# Nanobody mutations against a DUF4258 protein

The target is a DUF4258 domain-containing protein from Paenibacillaceae.

Target sequence: MNQDDAILKVIKKLSDLGSYILTNHATDQRIVRGMSIQDVEDVLCNPTKIIRTDVINSISTYKIEGGFKKQRLAVEISGQNVVIVITAMD

Starting nanobody (both chains are numbered sequentially): QVQLQESGGGLVQAGGSLRLSCAASGYTVSKLHVGWYRQAPGKEREFVAAIFRRGSTLYADSVKGRFTISRDNAKNTVYLQMNSLKPEDTAVYYCAAYDAYSIGNQYWGQGTQVTVSS

Here is the predicted structure of the unmutated complex.
């Protein structure tokens, strides 16, 4: 299992338990892009690949793709085992 | 290893209804994120509806209000109730699933034909 798959499994596991939140920015961006909360849940619960990883202030932000519609989100994994959705991207 | 078997397709008049079934074996359906895709001749496969492990649902805009996805855990089966059918709903319908553990693996059924005559 490569490093990307390990990260995606953590995202998937936490998301399947409901352990995710959206920032205010992510909420705004999902609405702008016409993404429902269920669309966000779809990507988080069914991630398929990491498009890019950005490191900002020693925090990794993962641009992931997934779900039945192949949509994209930028997410972080908090030290409290919560997935933080930073923005919606498409 | 998850196996998916579709049934319930057929020929129906426009305005009619059909219910598709996706029976899962080799895995408990409540631990799957299950969805339906469809593919009409000469077109790309498109998303139709999904039901997630936690029970929430997702629909393509073209089917909202007409199609309902549901799950019967006792029968290990997901259903797609298709009402107010239109000729443009004519396609092969495929059941597909993501399991709770694997990354990137999607499991597929063989497909069932739905034909809506005008």
């Amino acid at each position: 299992m490569n490093q990307d798959d390990a990260i995606l499994k953590v995202i998937k596991k936490l998301s399947d338990l409901g352990s995710y939140i959206l920032t205010n920015h992510a909420t705004d961006q999902r609405i702008v892009r016409g993404m429902s909360i269920q669309d966000v849940e779809d990507v988080l619960c069914n991630p398929t690949k990491i498009i890019r990883t950005d490191v900002i202030n020693s925090i990794s932000t993962y641009k992931i793709e997934g779900g039945f519609k192949k949509q994209r989100l930028a997410v972080e994994i908090s030290g409290q085992n919560v997935v933080i959705v930073i923005t919606a991207m498409d | 290893q998850v196996q998916l078997q579709e049934s319930g397709g057929g020929l129906v008049q426009a305005g009619g209804s059909l219910r598709l079934s996706c029976a899962a074996s080799g895995y408990t359906v409540s631990k799957l994120h299950v969805g339906w895709y469809r593919q009409a001749p000469g077109k790309e496969r498109e998303f139709v509806a999904a039901i997630f492990r936690r029970g929430s649902t997702l629909y393509a805009d073209s089917v909202k209000g007409r199609f309902t996805i549901s799950r019967d855990n006792a029968k290990n089966t997901v259903y797609l109730q298709m009402n107010s059918l239109k000729p443009e709903d004519t396609a092969v319908y495929y059941c597909a699933a993501y399991d709770a553990y694997s990354i990137g693996n999607q499991y597929w059924g063989q497909g069932t034909q739905v034909t809506v005559s005008s």

All structures and binding effects described here are computed predictions, not measurements.

## 1. G104R

The binder's G104, in CDR3, only grazes target P47 and T48. Estimate whether G104R improves, impairs or maintains binding.

Result: It likely impairs binding severely, and the starting design remains the current lead. The mutant has no reliable pose, so its contacts are unknown. Glycine may be needed for its small size or its backbone flexibility.

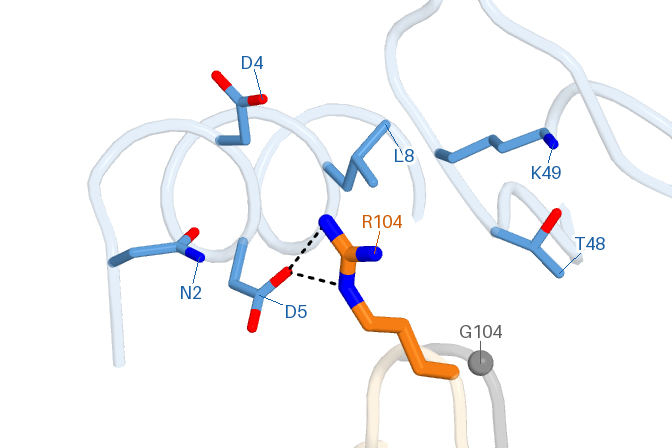
G104R near target D5, L8 and T48, with the old side chain gray, the new one orange and target residues blue. Only one of the repeated predictions is pictured each time, with dashes for its possible hydrogen bonds; some don't hold up in repeat predictions, and the text doesn't count them.

## 2. G104M

G104M replaces the same binder glycine, beside target P47 and T48, with a flexible, uncharged side chain. Is predicted binding lost?

Result: Yes, it declines steeply. Again the binder cannot be placed with confidence, which suggests that arginine's charge was not the main problem.

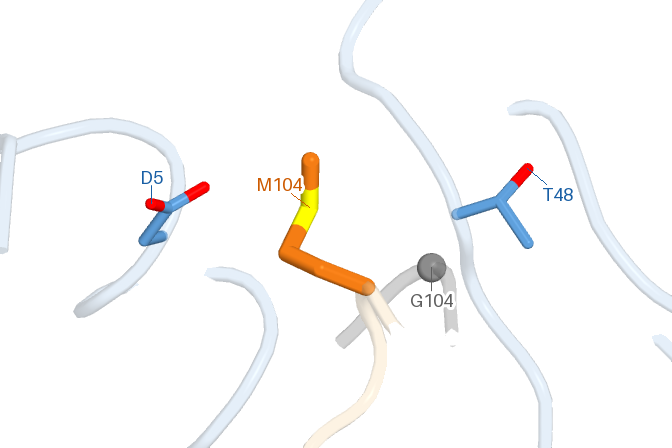
G104M with target D5 and T48.

## 3. V34L

The binder's V34, in CDR1, has marginal contact with target F68. Is the binder expected to bind better with V34L?

Result: No, much worse, and no dependable pose emerges. So faint a contact does not explain the loss. This position usually faces the nanobody core, where a larger residue might disturb the binding face.

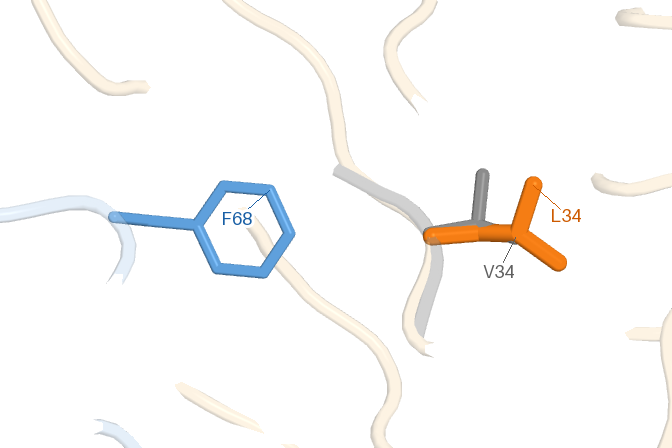
V34L laid onto the earlier design's pose, with target F68.

## 4. Y98L

In CDR3, the binder's Y98 lies against target N46, T48, G67 and F68 and hydrogen bonds to the G67 backbone. True or false: Y98L would boost predicted affinity.

Result: False; it drops sharply, and the pose is uncertain. Leucine has neither the flat ring nor the hydroxyl, so it probably cannot reproduce tyrosine's combination of packing and bonding.

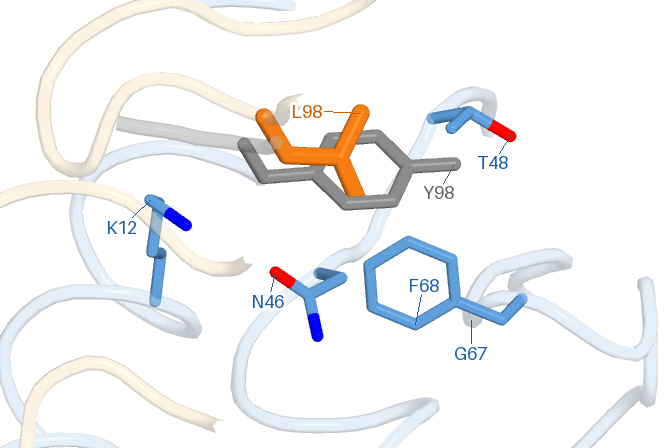
Y98L among target N46, T48, G67 and F68.

## 5. Y101N

The binder's Y101, also in CDR3, brushes target K9 and K12. Does Y101N improve predicted binding?

Result: Yes, and this mutant becomes the current lead. N101 only brushes target K9. Elsewhere, binder H33 stops packing against target F68, and the backbone of binder D99 loses its hydrogen bond to target K12. These contacts do not account for the gain, though a small polar residue may suit a site where the ring had little to rest on.

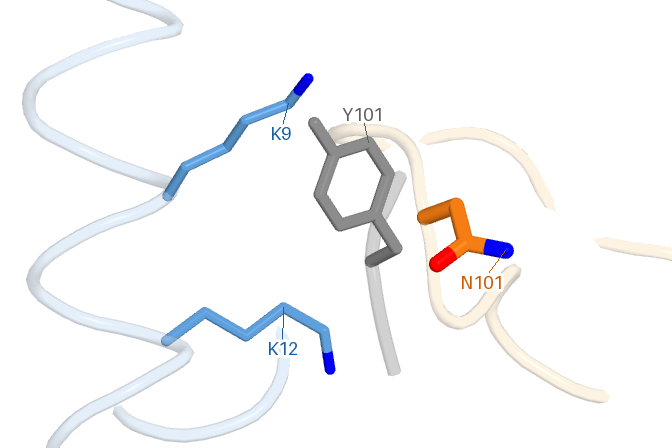
Y101N beside target K9 and K12.

## 6. G104T

In the current lead, binder G104 still skims target P47 and T48. Is the target predicted to be bound less tightly after G104T?

Result: Yes, far less tightly, with no trustworthy pose. Even a short, branched side chain seems to crowd the site or restrict the loop.

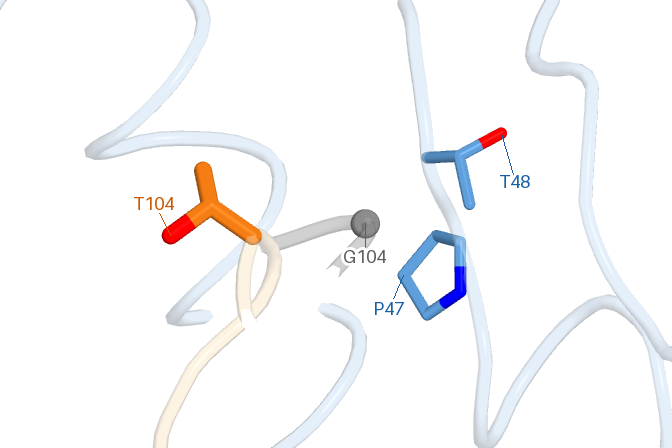
G104T with target P47 and T48.

## 7. F52Y

The binder's F52, in CDR2, rests against target Q38, E41, D42 and F68. Estimate whether F52Y, which adds a hydroxyl, improves, impairs or maintains binding.

Result: It likely impairs binding greatly. Y52 hydrogen bonds to target D42 but packs against that residue alone. Binder R54 gains a hydrogen bond to the target D16 backbone, while binder S56 loses its bond to target E41 and binder L58 leaves target D39. Accommodating the hydroxyl may shift CDR2, costing more than the new bonds repay.

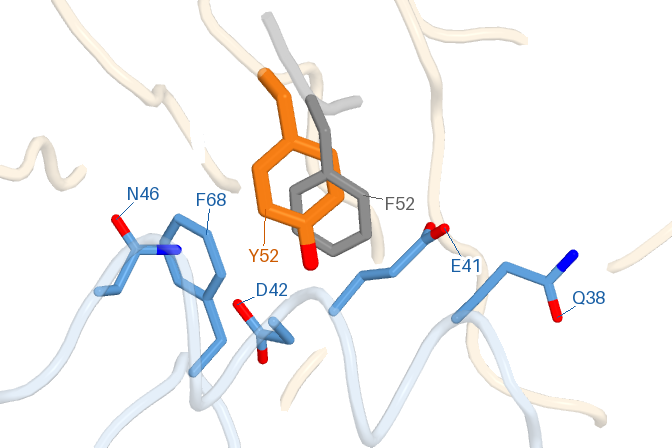
F52Y among target Q38, E41, D42 and F68.

## 8. S56Q

The binder's S56, in CDR2, hydrogen bonds to E41 on a target helix. Is predicted binding lost with S56Q?

Result: Yes, it declines heavily, and the model finds no convincing pose. Glutamine can donate hydrogen bonds too, but is probably too long to copy serine's geometry.

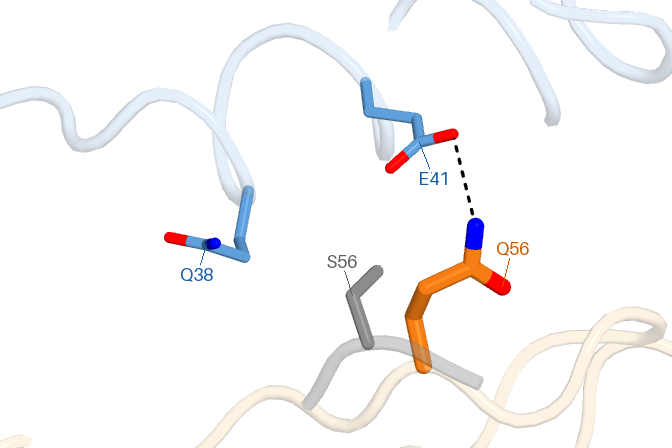
S56Q near target Q38 and E41.

## 9. G104K

G104K puts a long, positive side chain on the binder where glycine lightly meets target P47 and T48. Is the binder expected to bind better?

Result: No, far worse, with an unresolved pose. Charged, nonpolar and polar replacements all fare badly here, pointing to a need for glycine itself.

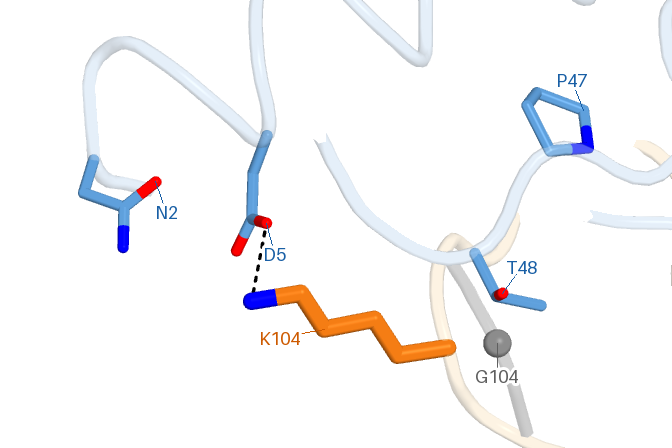
G104K near target D5, P47 and T48.

## 10. Y98R

Binder Y98 covers target N46, T48, G67 and F68 and bonds to the G67 backbone. True or false: Y98R would raise predicted affinity.

Result: False; it falls a long way, and no credible pose remains. Arginine offers hydrogen bond donors, but its flexible chain is presumably a poor substitute for tyrosine's rigid shape.

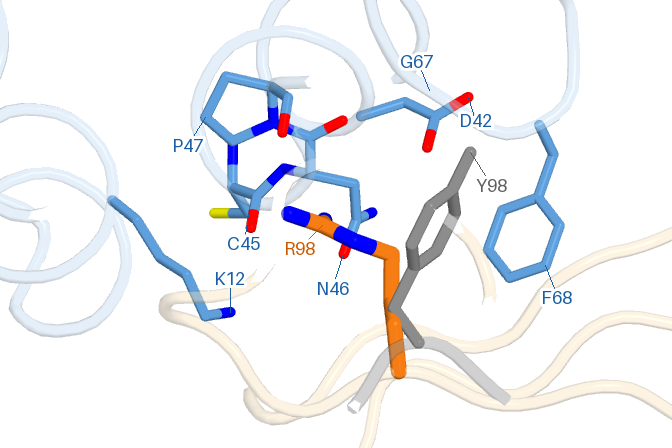
Y98R laid onto the earlier design's pose, near target N46, G67 and F68.

## 11. R54I

In the current lead, the binder's R54, in CDR2, hydrogen bonds to the backbone of target L17. Does R54I improve predicted binding?

Result: No, it makes it much worse and leaves the pose in doubt. Isoleucine's side chain cannot hydrogen bond, so the mutation may remove an anchor at the end of this target helix.

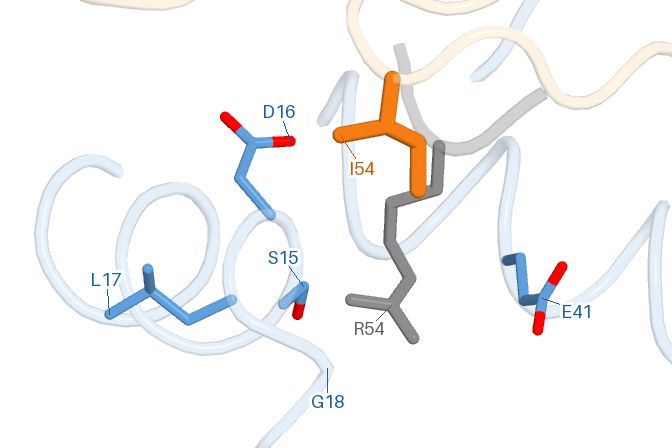
R54I near target D16, L17 and G18.

## 12. S56N

S56N swaps the binder serine that bonds to target E41 for an amide shorter than glutamine. Is the target predicted to be bound less tightly?

Result: Yes, much less tightly, and the binder's placement is unreliable. Polarity alone appears insufficient, perhaps because only a compact donor fits.

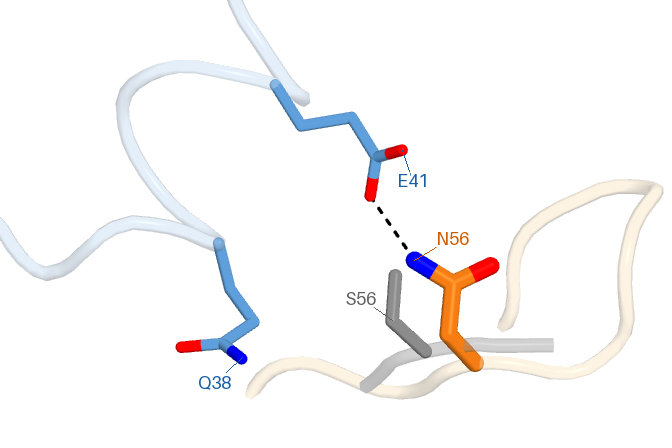
S56N near target Q38 and E41.

## 13. S56A

S56A keeps binder position 56 small but removes the hydroxyl of the serine that bonds to target E41. Estimate whether it improves, impairs or maintains binding.

Result: It likely impairs binding badly, again without a secure pose. Together with the two amides, this suggests that both serine's size and its hydroxyl matter.

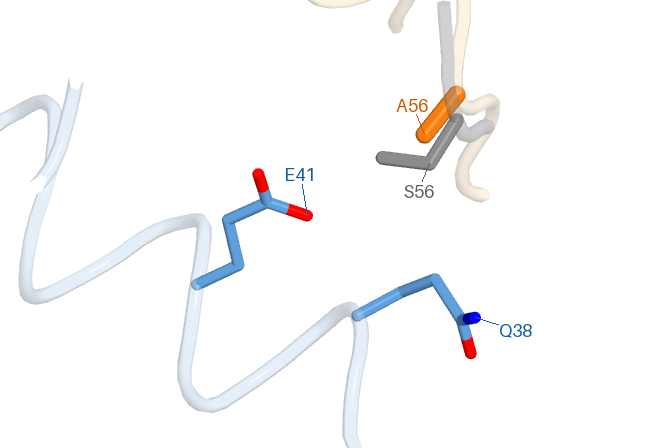
S56A near target Q38 and E41.

## 14. A50G

The binder's A50, in CDR2, sits against F68 in a target loop. Is predicted binding lost with A50G?

Result: Yes, it declines greatly, and the complex cannot be modelled confidently. Removing the methyl group may leave a gap beside target F68 or loosen the binder's strand.

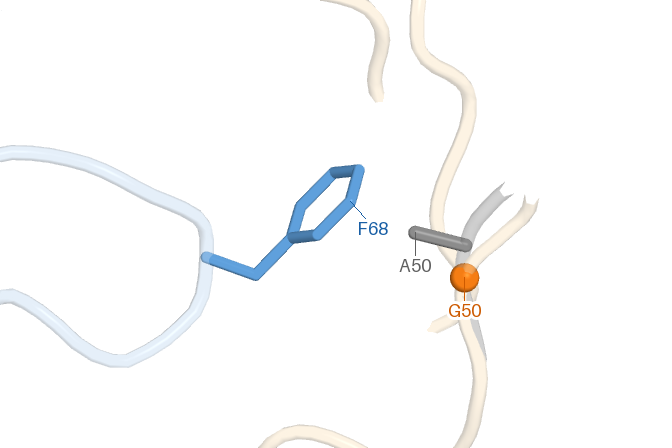
A50G with target F68.

## 15. Y98W

Y98W brings a larger aromatic group to the binder position where tyrosine contacts target N46, T48, G67 and F68. Is the binder expected to bind better?

Result: No, far worse, with no firm pose. Since leucine and arginine also fare poorly, the site seems to need tyrosine's particular dimensions and its bond to the target G67 backbone.

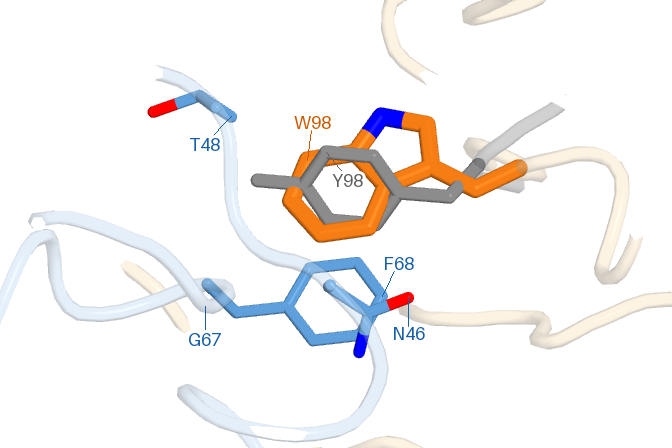
Y98W among target N46, T48, G67 and F68.

## 16. R53I

The binder's R53, in CDR2, packs against target D16 and forms a salt bridge with it. True or false: R53I would boost predicted affinity.

Result: True, it goes up, and this mutant, which retains Y101N, becomes the current lead. I53 only grazes target D16, and binder F52 loses contact with target Q38. The contacts leave the gain unexplained. Possibly the salt bridge barely repays the cost of ordering arginine and stripping water from both charges.

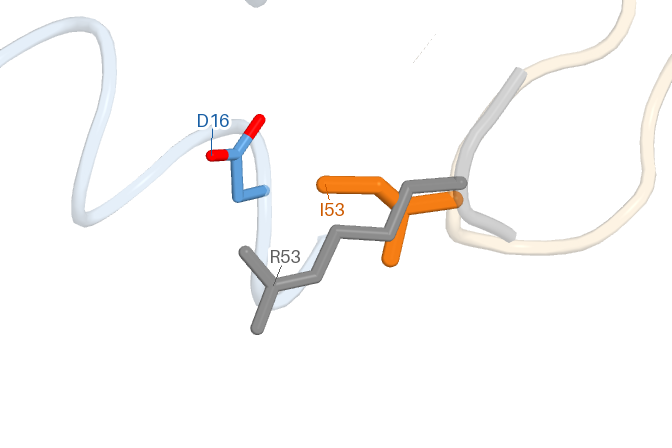
R53I beside target D16.

## 17. H33N

The binder's H33, in CDR1, hydrogen bonds to target D16 and lies against target C45 and N46. Does H33N improve predicted binding?

Result: Yes, and the mutation joins the current lead. N33 hydrogen bonds to both target D16 and N46, and packs against N46 but no longer C45. Binder R54 also gains packing against target D16. The compact amide, both donor and acceptor, probably links these polar residues better than histidine does.

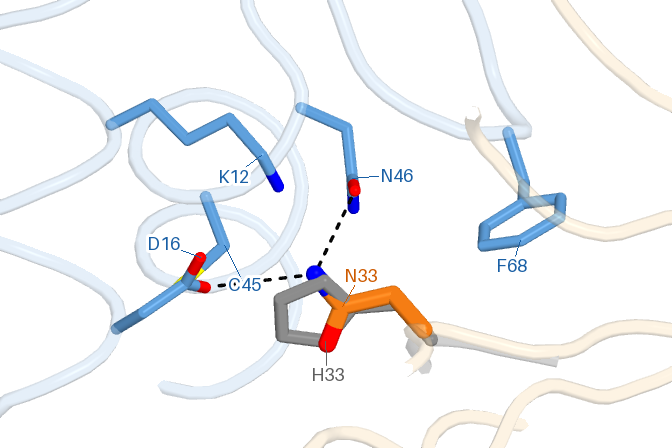
H33N with target D16, C45 and N46.

## What the predictions favor

The best design carries H33N, R53I and Y101N. It is predicted to bind far better than the starting nanobody, and its interface is modelled with confidence.

Final sequence: QVQLQESGGGLVQAGGSLRLSCAASGYTVSKLNVGWYRQAPGKEREFVAAIFIRGSTLYADSVKGRFTISRDNAKNTVYLQMNSLKPEDTAVYYCAAYDANSIGNQYWGQGTQVTVSS

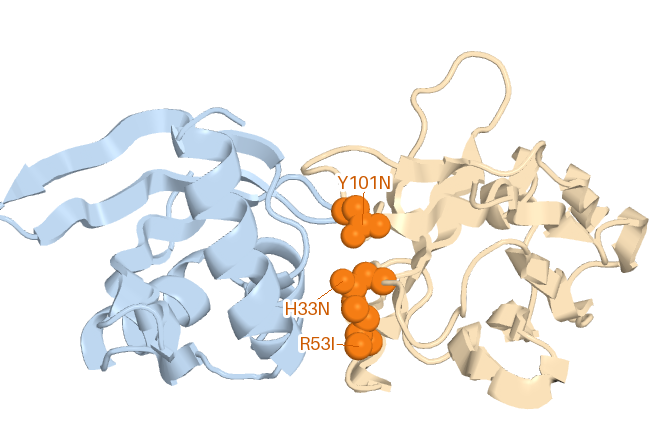
The final complex, with the target pale blue, the binder pale orange and the mutated side chains as orange spheres.

The predictions favor close packing around target F68, supplied by binder Y37, F47, A50, F52 and Y98. Keep alanine at 50, phenylalanine at 52 and tyrosine at 98, which also bonds to the target G67 backbone. Binder Y37, F47, L58 and I103 all contact the target, but their importance is untested.

The polar sites appear to want precisely sized partners: binder N33 between target D16 and N46, binder S56 at target E41, and binder R54 reaching the target L17 backbone. In the final model, binder I53 packs against target D16, and isoleucine is preferred there over a salt-bridging arginine. At the peripheral binder position 101, asparagine is preferred over tyrosine.

The predictions argue against adding a side chain at binder G104, enlarging binder V34, or trading the broad packing of binder F52 for an extra hydrogen bond.